# Antibody substitutions against a Haloarcula cupin

The target is a cupin domain-containing protein from Haloarcula.

Target sequence (residues cited without a chain tag): MNVVADDSFEEVEVEPGVYLAQLAGGEEMSIQHLRMEPDALIPEHSHHHEQVGFVYQGEQTFVLEDGEAVTVGPGGSYQLASHEVHEVENRGDEELLAVDIFSPPRTNPDWME

Starting antibody Fv (heavy chain HC and light chain LC, each numbered sequentially): VH: EVKLEESGGGLVQPGGSMKLSCAASGFTVRNYEMDWVRQSPEKGLEWVAEIGDVYLGSAIHYAESVKGRFTVSRDDSKSSVYLQMNSLRAEDTGIYYCSGESFEYWGQGTLVTVSA VL: QVVLTQSPGIMSASPGEKVTITCSASSSVFYIYWFQQKPGTSPKLWIYSTSNLASGVPARFRGSGSGTSYSLTISRMEAEDAATYYCQQYGSDSVTFGGGTKLEIK

A model of the two together, with the target as the first chain:
């Protein structure tokens, strides 16, 4: 059993107004926190991990490879297939807070220090 | 269009060092998983190293056969990925490919020959 | 570390034949990826996440499987399908490839 306390995870700003934190992880999946300020953007990206997520504050807008935009609000969940190209925006006027779960797990050498 | 181009290969003696470069165009390297894969007649395709996208914390992993000898790195301002190879051995001989976006894109490869 | 074993190592098929190439994993994996490589060229991603065709891959190709047993199937062999096929999987801190299957046209 592994715990990451809510007052101890460290955020890293990866784009202007985009903050990620590594949360708990195990052998088959890991969880990451996402915080995005209004108008913040994560550019187009992809990865081999399947990703599911849950929004608990604000709105998360996904822009898919074909240009389709999908917005998920509080209490909503989403799934991104392995290799699915996506861009993420906070088009709302309040802070977006979400958690993302990855499988296979996201391992990060920095957490070993 | 996306293009990956490896350079820096050649002939090197055992125990020597070499740095490979992978220049990307049409592609933002920090947003994607970037890998080095080598190929030889004896072993086929053999994964060497990966540097993950920045949204993964740019996690770095190495094949056991190269740990401690090879270092992968990324320079976002030059749209480039590098493989520093030290303490080279005959079994490191092969064509080294740079691959991007989780193996979606591949360069042409650069030949590394480790021979006395 | 997961070992991927491809079978057969080499095979031949006539135009129009159904082809099946297998990839067995030493322990359960989430997804298998397939790559096509022709002599003198770089590998190309052919099938991703077990069953999805990469861009430009003909519809006669199919990927399937789960757990430790995966396959690539060509419903009707064409001359352009002659190539070496590799399977690949992701571990949590590693990547592994199969030994390859050389597919020849009769």
């Amino acid at each position: 059993m592994n715990v990451v306390a809510d007052d101890s995870f460290e955020e890293v700003e990866v784009e202007p107004g985009v903050y990620l934190a590594q949360l708990a992880g195990g052998e088959e999946m890991s969880i990451q926190h996402l915080r995005m300020e209004p108008d913040a953007l994560i550019p187009e990206h992809s990865h081999h991990h399947e990703q599911v997520g849950f929004v608990y504050q604000g709105e998360q807008t996904f822009v898919l490879e074909d240009g389709e935009a999908v917005t998920v609000g509080p209490g909503g969940s989403y799934q991104l297939a392995s290799h699915e190209v996506h861009e993420v925006e906070n088009r709302g006027d309040e802070e977006l807070l979400a958690v993302d779960i990855f499988s296979p797990p996201r391992t990060n050498p920095d957490w070993m220090e | 269009e996306v293009k990956l181009e490896e350079s820096g290969g050649g002939l090197v003696q055992p125990g020597g060092s070499m740095k490979l470069s992978c220049a990307a165009s049409g592609f933002t390297v920090r947003n994607y998983e970037m890998d080095w894969v080598r190929q030889s007649p004896e072993k086929g395709l053999e994964w060497v190293a990966e540097i993950g996208d920045v949204y993964l914390g740019s996690a770095i992993h190495y094949a056991e056969s190269v740990k401690g000898r090879f270092t992968v790195s990324r320079d976002d301002s030059k749209s480039s990925v590098y493989l520093q190879m030290n303490s080279l051995r005959a079994e490191d001989t092969g064509i080294y490919y740079c691959s991007g976006e989780s193996f979606e894109y591949w360069g042409q490869g650069t030949l590394v020959t480790v021979s006395a | 570390q997961v070992v991927l074993t491809q079978s057969p190592g080499i095979m031949s098929a006539s135009p129009g034949e159904k082809v099946t190439i297998t990839c067995s994993a030493s322990s359960s994996v989430f997804y298998i990826y397939w790559f096509q490589q022709k002599p003198g060229t770089s590998p190309k991603l052919w099938i991703y996440s077990t069953s999805n065709l990469a861009s430009g891959v003909p519809a006669r190709f199919r990927g399937s499987g789960s757990g430790t047993s995966y396959s690539l199937t060509i419903s009707r062999m064409e001359a352009e399908d002659a190539a070496t096929y590799y399977c690949q999987q992701y571990g949590s801190d590693s990547v592994t490839f199969g030994g390859g299957t050389k597919l020849e046209i009769k």

All structures and binding effects here are predictions, and nothing has been measured.

## The light chain and CDR-H2

Q: What happens when the framework residue LC Tyr48 goes to Phe?

A: The variant is about level with the start by the score and is not kept. Either ring packs against the target's His83, so the hydroxyl appears dispensable.

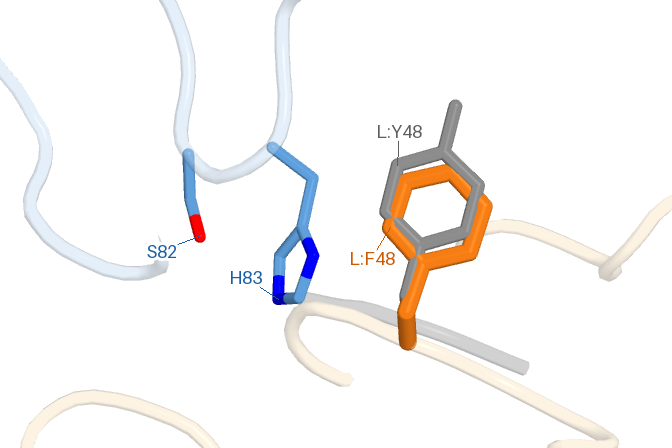
LC Tyr48 to Phe near Ser82 and His83, with the old side chain gray, the new one orange and target residues blue. Throughout, dashed lines are the polar contacts of just the one model drawn; the text goes by what most predictions agree on, which may be fewer bonds.

Q: What about HC Leu56 to Phe and HC Gly57 to Phe in CDR-H2, with LC Trp replacing Tyr90 in CDR-L3?

A: This variant is superior by the score and becomes the current lead. HC Gly57 only grazed the target, whereas its replacement lies against Val12, Leu20, Ala21, Gln22 and Trp111. HC Phe56 trades His49 for Phe102 while keeping Arg106, and LC Trp90 still meets His48. Covering that largely hydrophobic patch is a plausible source of the gain, though no substitution is tested alone.

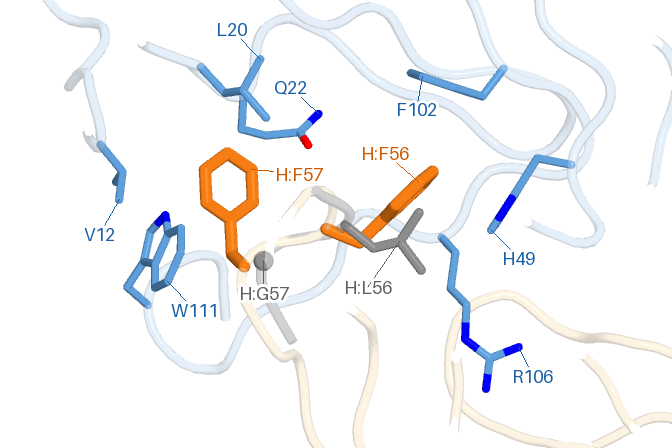
HC Leu56 to Phe and HC Gly57 to Phe, with Val12, Leu20, Phe102, Arg106 and Trp111.

Q: How do HC Tyr55 to His, HC Ser102 to Asp and LC Phe30 to Tyr fare together?

A: By the score, they are far inferior to the current lead. The smaller HC His55 keeps its hydrogen bond to Glu15 but loses His45, and LC Tyr30, in CDR-L1, leaves Glu28 and Pro104. HC Asp102, in CDR-H3, adds contacts with His47 and His48, which apparently cannot compensate.

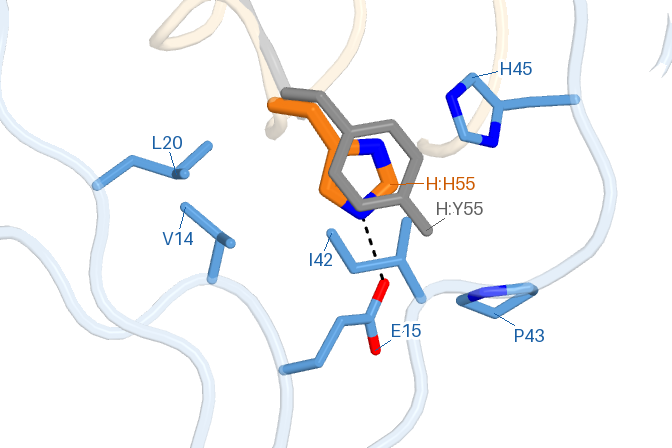
HC Tyr55 to His, with Val14, Glu15, Leu20, Ile42 and His45.

Q: Does LC Gly91 to Ala, in CDR-L3, matter?

A: The score is essentially unchanged, and the current lead stays. Neither residue holds a steady contact with the target. A salt bridge appears between HC Glu33 and Arg106 without evident benefit.

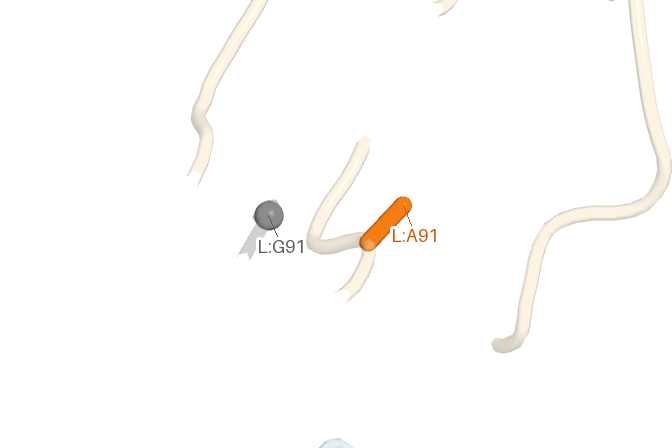
LC Gly91 to Ala, with no target residue near enough to draw.

## Around the histidine loop and Arg106

Q: What follows from HC Phe56 to Tyr with LC Tyr31 to Ile?

A: The pair is superior by the score and carries forward as the current lead. HC Tyr56 leaves Phe102, packs against His49, Arg106 and Thr107, and hydrogen-bonds to the Thr107 backbone. Its neighbors HC Tyr55 and HC Phe57 gain backbone bonds to Arg106 and Asn108, suggesting a better-seated loop. LC Ile31 retains Pro104 and swaps a hydrogen bond to His48 for packing. Either substitution could contribute.

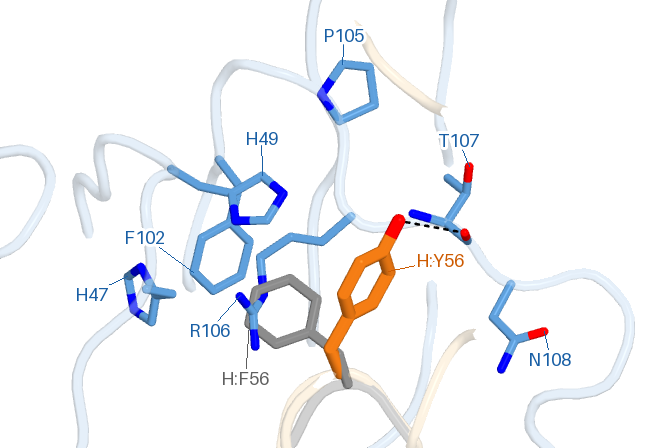
HC Phe56 to Tyr, with His49, Phe102, Arg106, Thr107 and Asn108.

Q: Suppose we make HC Asp53 to Tyr and HC Tyr56 to Phe, both in CDR-H2?

A: The result is far inferior by the score. HC Tyr53 reaches His45 and His47, but a neutral ring cannot replace the aspartate's salt bridge to Arg106. HC Phe56 loses the Thr107 bond, and the neighboring backbone bonds disappear too.

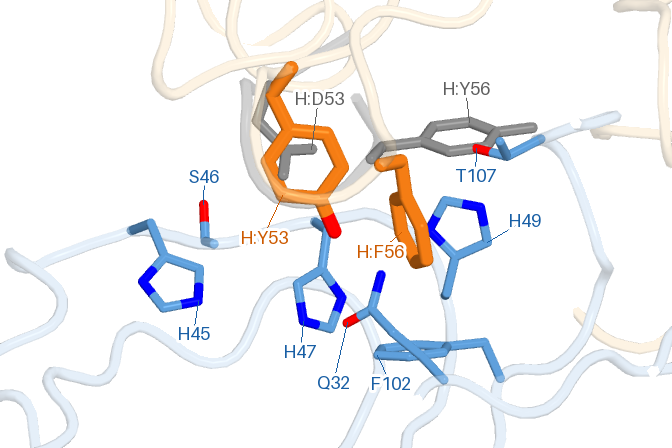
HC Asp53 to Tyr and HC Tyr56 to Phe, with His45, His47, His49 and Thr107.

Q: And HC Glu33 to Asp, HC Tyr55 to Met and LC Tyr33 to Met?

A: This combination is also far inferior by the score. In CDR-H1, the shorter HC Asp33 loses its hydrogen bonds to His48. HC Met55 gives up Val14, Glu15 and His45, while LC Met33 touches His83 without the former bonds to it and Ser82. Each removes polar contacts, so the blame cannot be divided.

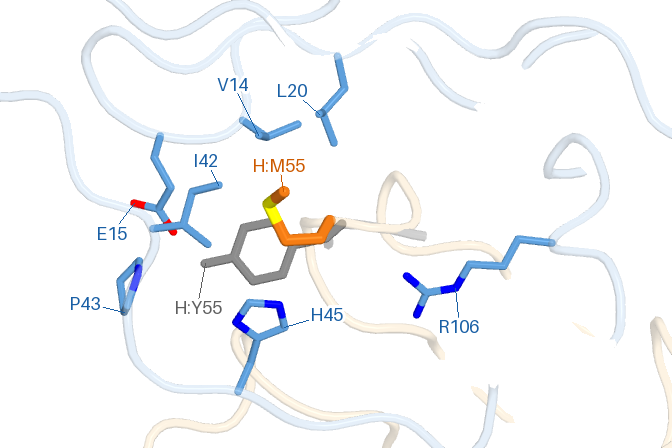
HC Tyr55 to Met, with Val14, Glu15, Leu20, Ile42 and His45.

Q: What if all three heavy-chain CDRs change, through HC Asn31 to Arg, HC Gly52 to Gln and HC Glu101 to Asn?

A: The variant is inferior by the score. HC Arg31 keeps the bond to the Glu44 backbone but packs on Pro43 instead of His45. HC Gln52 adds only glancing contact, and HC Asn101 bonds to Ser46. Meanwhile HC Tyr32 and HC Glu33 lose contacts along Ser46 to His48, which may outweigh the additions.

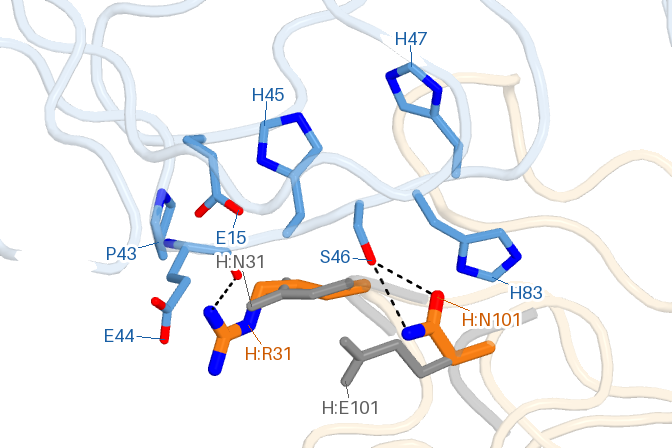
HC Asn31 to Arg and HC Glu101 to Asn, with Pro43, Glu44, His45 and Ser46.

## CDR-L1 and CDR-L3

Q: How does LC Ile31 to Arg do alone?

A: By the score it is inferior. The isoleucine packed against His48 and Pro104, while the arginine meets Ser82 instead, and several heavy-chain contacts lapse. A long, charged side chain seems a poorer fit here than a hydrophobic one.

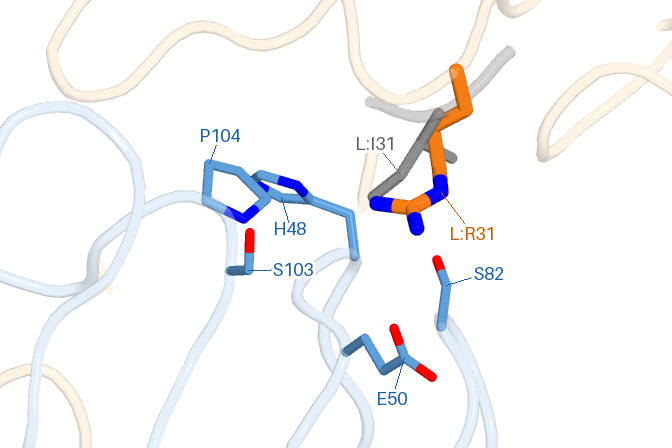
LC Ile31 to Arg, with His48, Ser82 and Pro104.

Q: What does LC Trp90 to Tyr, a return to the starting residue, bring?

A: It proves superior by the score and gives us a new current lead. Both rings pack on His48, and the one gain is a hydrogen bond from LC Ser49 to the Ser82 backbone, so the contacts explain little. The tryptophan may simply have been a passenger when it arrived with the two phenylalanines.

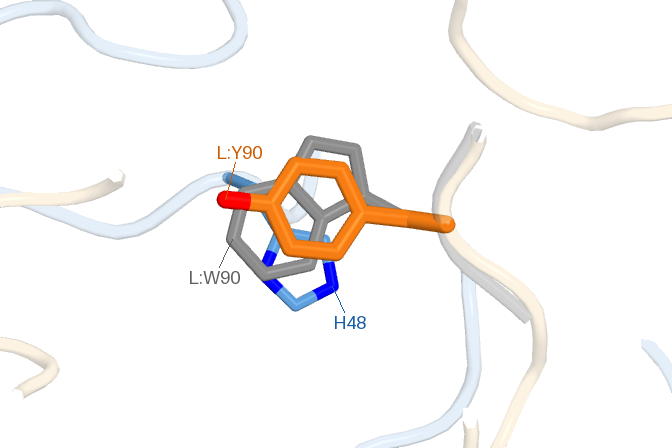
LC Trp90 to Tyr, with His48.

## CDR-H2, CDR-H3 and their light-chain neighbors

Q: What comes of HC Asp53 to Glu with HC Tyr56 to Phe?

A: The pair is inferior to the current lead by the score. The longer acid preserves the Arg106 salt bridge, but HC Phe56 loses His49 and Thr107, and the neighboring backbone bonds go again. Keeping the charge may explain why this costs less than the pairing with HC Tyr53.

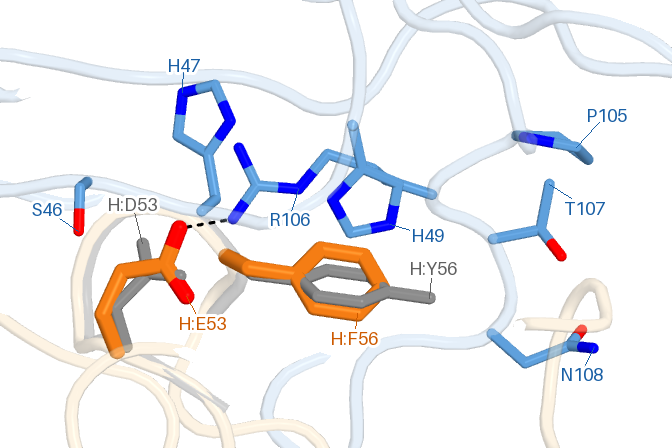
HC Asp53 to Glu and HC Tyr56 to Phe, with His49, Arg106, Thr107 and Asn108.

Q: Now take HC Phe57 to Trp with LC Ser49 to Ile, in CDR-L2. What happens?

A: The variant is far inferior by the score, and its placement on the target is too uncertain to read contacts from. Tryptophan might crowd the patch around Leu20 and Trp111, and isoleucine lacks the hydroxyl suited to bonding with Ser82, but both explanations are conjecture.

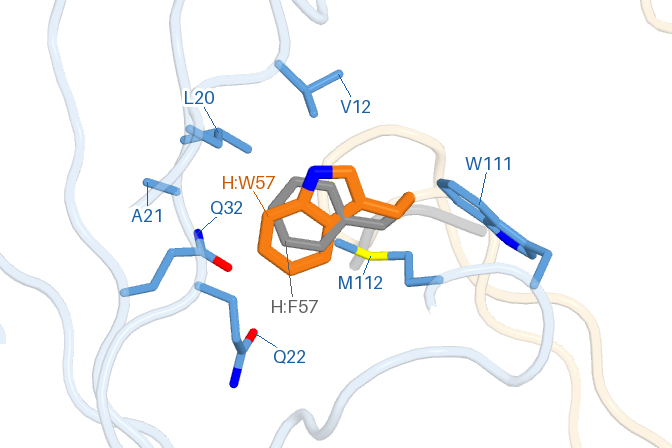
HC Phe57 to Trp, with Val12, Leu20, Ala21, Gln22 and Trp111.

Q: What about just HC Ser102 to Asn?

A: By the score, it is far inferior. The serine only brushed the target, while the asparagine packs against His47 and His83. However, HC Asn31 and HC Tyr32 lose contacts along Glu44 to Ser46, as though the added bulk displaces CDR-H1.

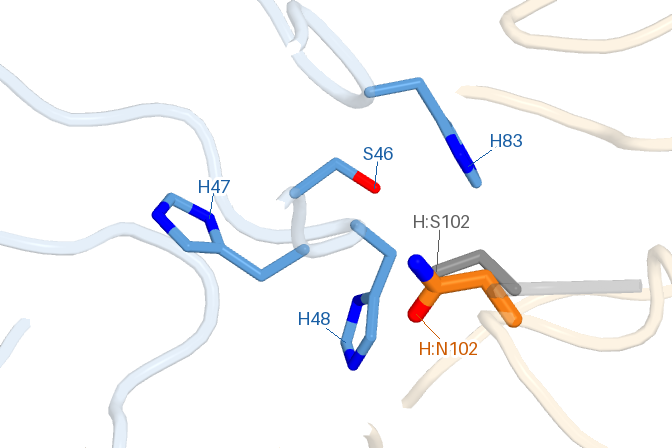
HC Ser102 to Asn, with Ser46, His47, His48 and His83.

Q: How do HC Tyr55 to His, HC Phe57 to Met and LC Tyr48 to Phe combine?

A: Together they are far inferior by the score. HC His55 loses Leu20 and the backbone bonds to Gln32 and Arg106, and HC Met57 loses Gln22 and the Asn108 bond. LC Phe48 still meets His83 and was neutral earlier, so suspicion falls on the two heavy-chain substitutions.

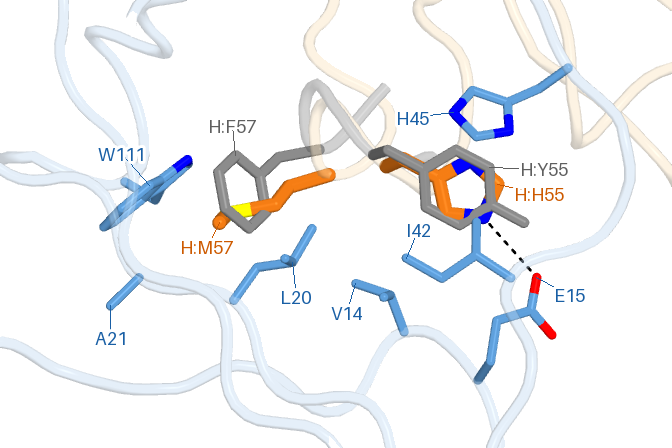
HC Tyr55 to His and HC Phe57 to Met, with Val14, Glu15, Leu20, Ile42 and Trp111.

Q: And HC Tyr56 to Phe with HC Glu101 to Ile?

A: This variant is inferior by the score. HC position 101 has only marginal contact either way. HC Phe56 still touches Arg106 and Thr107 but loses His49 and its hydrogen bond. Every variant removing this hydroxyl has fared worse, which suggests it matters, although each carried a second substitution.

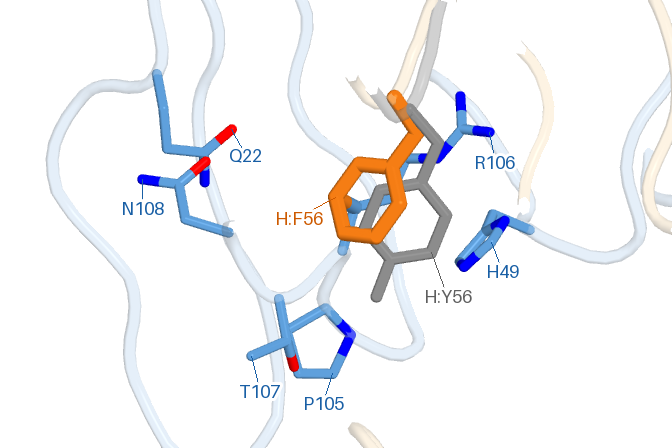
HC Tyr56 to Phe, with His49, Arg106, Thr107 and Asn108.

Q: What results from HC Ser102 to Tyr with LC Phe30 to Ala?

A: The score marks the pair as far inferior. HC Tyr102 packs against His47, His48 and His83, but HC Glu33 loses contacts with the first two, again suggesting crowding. LC Ala30 is too short to keep the ring's packing on Glu28 and Pro104.

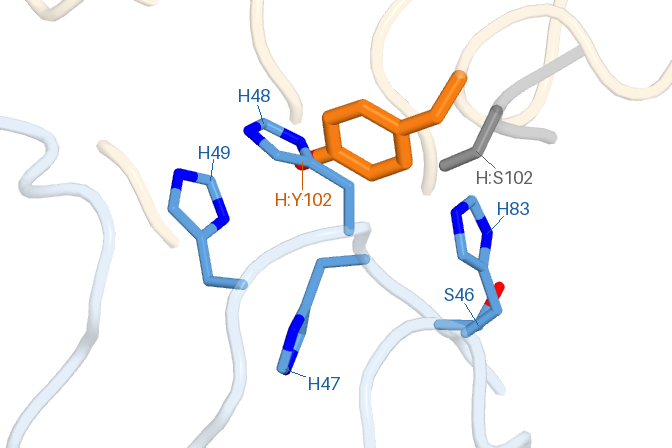
HC Ser102 to Tyr, with His47, His48 and His83.

Q: What does HC Tyr55 to Arg do by itself?

A: It is far inferior by the score, and no reliable binding pose emerges. The tyrosine lay among Val14, Leu20, Ile42 and His45 while bonding to Glu15. Arginine could in principle pair with that acid, but probably suits the hydrophobic surroundings poorly.

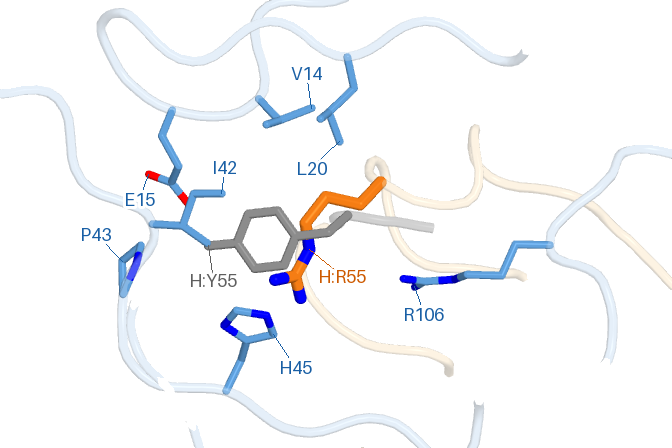
HC Tyr55 to Arg, with Val14, Glu15, Leu20, Ile42 and His45.

## What the target wants

The best design is the lead that emerged from LC Trp90 to Tyr. It is far superior to the start by the score, has a confidently predicted interface, and carries three net substitutions: HC Leu56 to Tyr, HC Gly57 to Phe and LC Tyr31 to Ile.

Its sequence: VH: EVKLEESGGGLVQPGGSMKLSCAASGFTVRNYEMDWVRQSPEKGLEWVAEIGDVYYFSAIHYAESVKGRFTVSRDDSKSSVYLQMNSLRAEDTGIYYCSGESFEYWGQGTLVTVSA VL: QVVLTQSPGIMSASPGEKVTITCSASSSVFIIYWFQQKPGTSPKLWIYSTSNLASGVPARFRGSGSGTSYSLTISRMEAEDAATYYCQQYGSDSVTFGGGTKLEIK

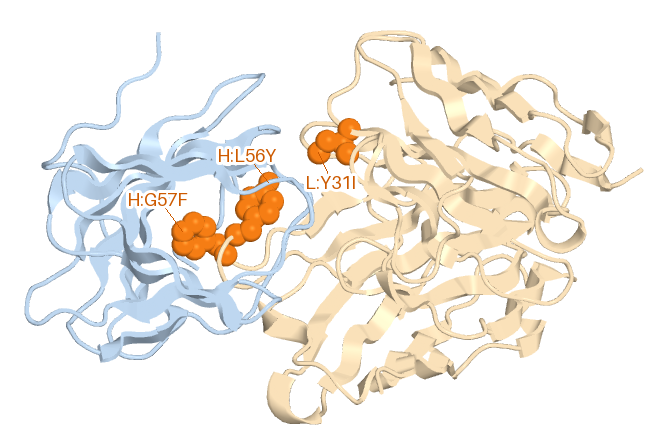
The final complex, with the target pale blue, the binder pale orange and side chains that differ from the start as orange spheres.

The predictions favor three consecutive aromatics in CDR-H2: HC Tyr55 for packing plus a bond to Glu15, HC Tyr56 for the Thr107 backbone, and HC Phe57 for the patch around Leu20 and Trp111. They also favor acids at HC Asp53, facing Arg106, and HC Glu33, reaching His48. On the light chain, they favor hydrophobic packing from LC Phe30 and LC Ile31, hydroxyls at LC Tyr33 and LC Ser49 near Ser82, and tyrosine over tryptophan at LC position 90. Several of these preferences rest on combined substitutions.

The clearest things to avoid are arginine at HC position 55 or LC position 31, and enlarging HC Ser102, where added contacts come with losses in CDR-H1.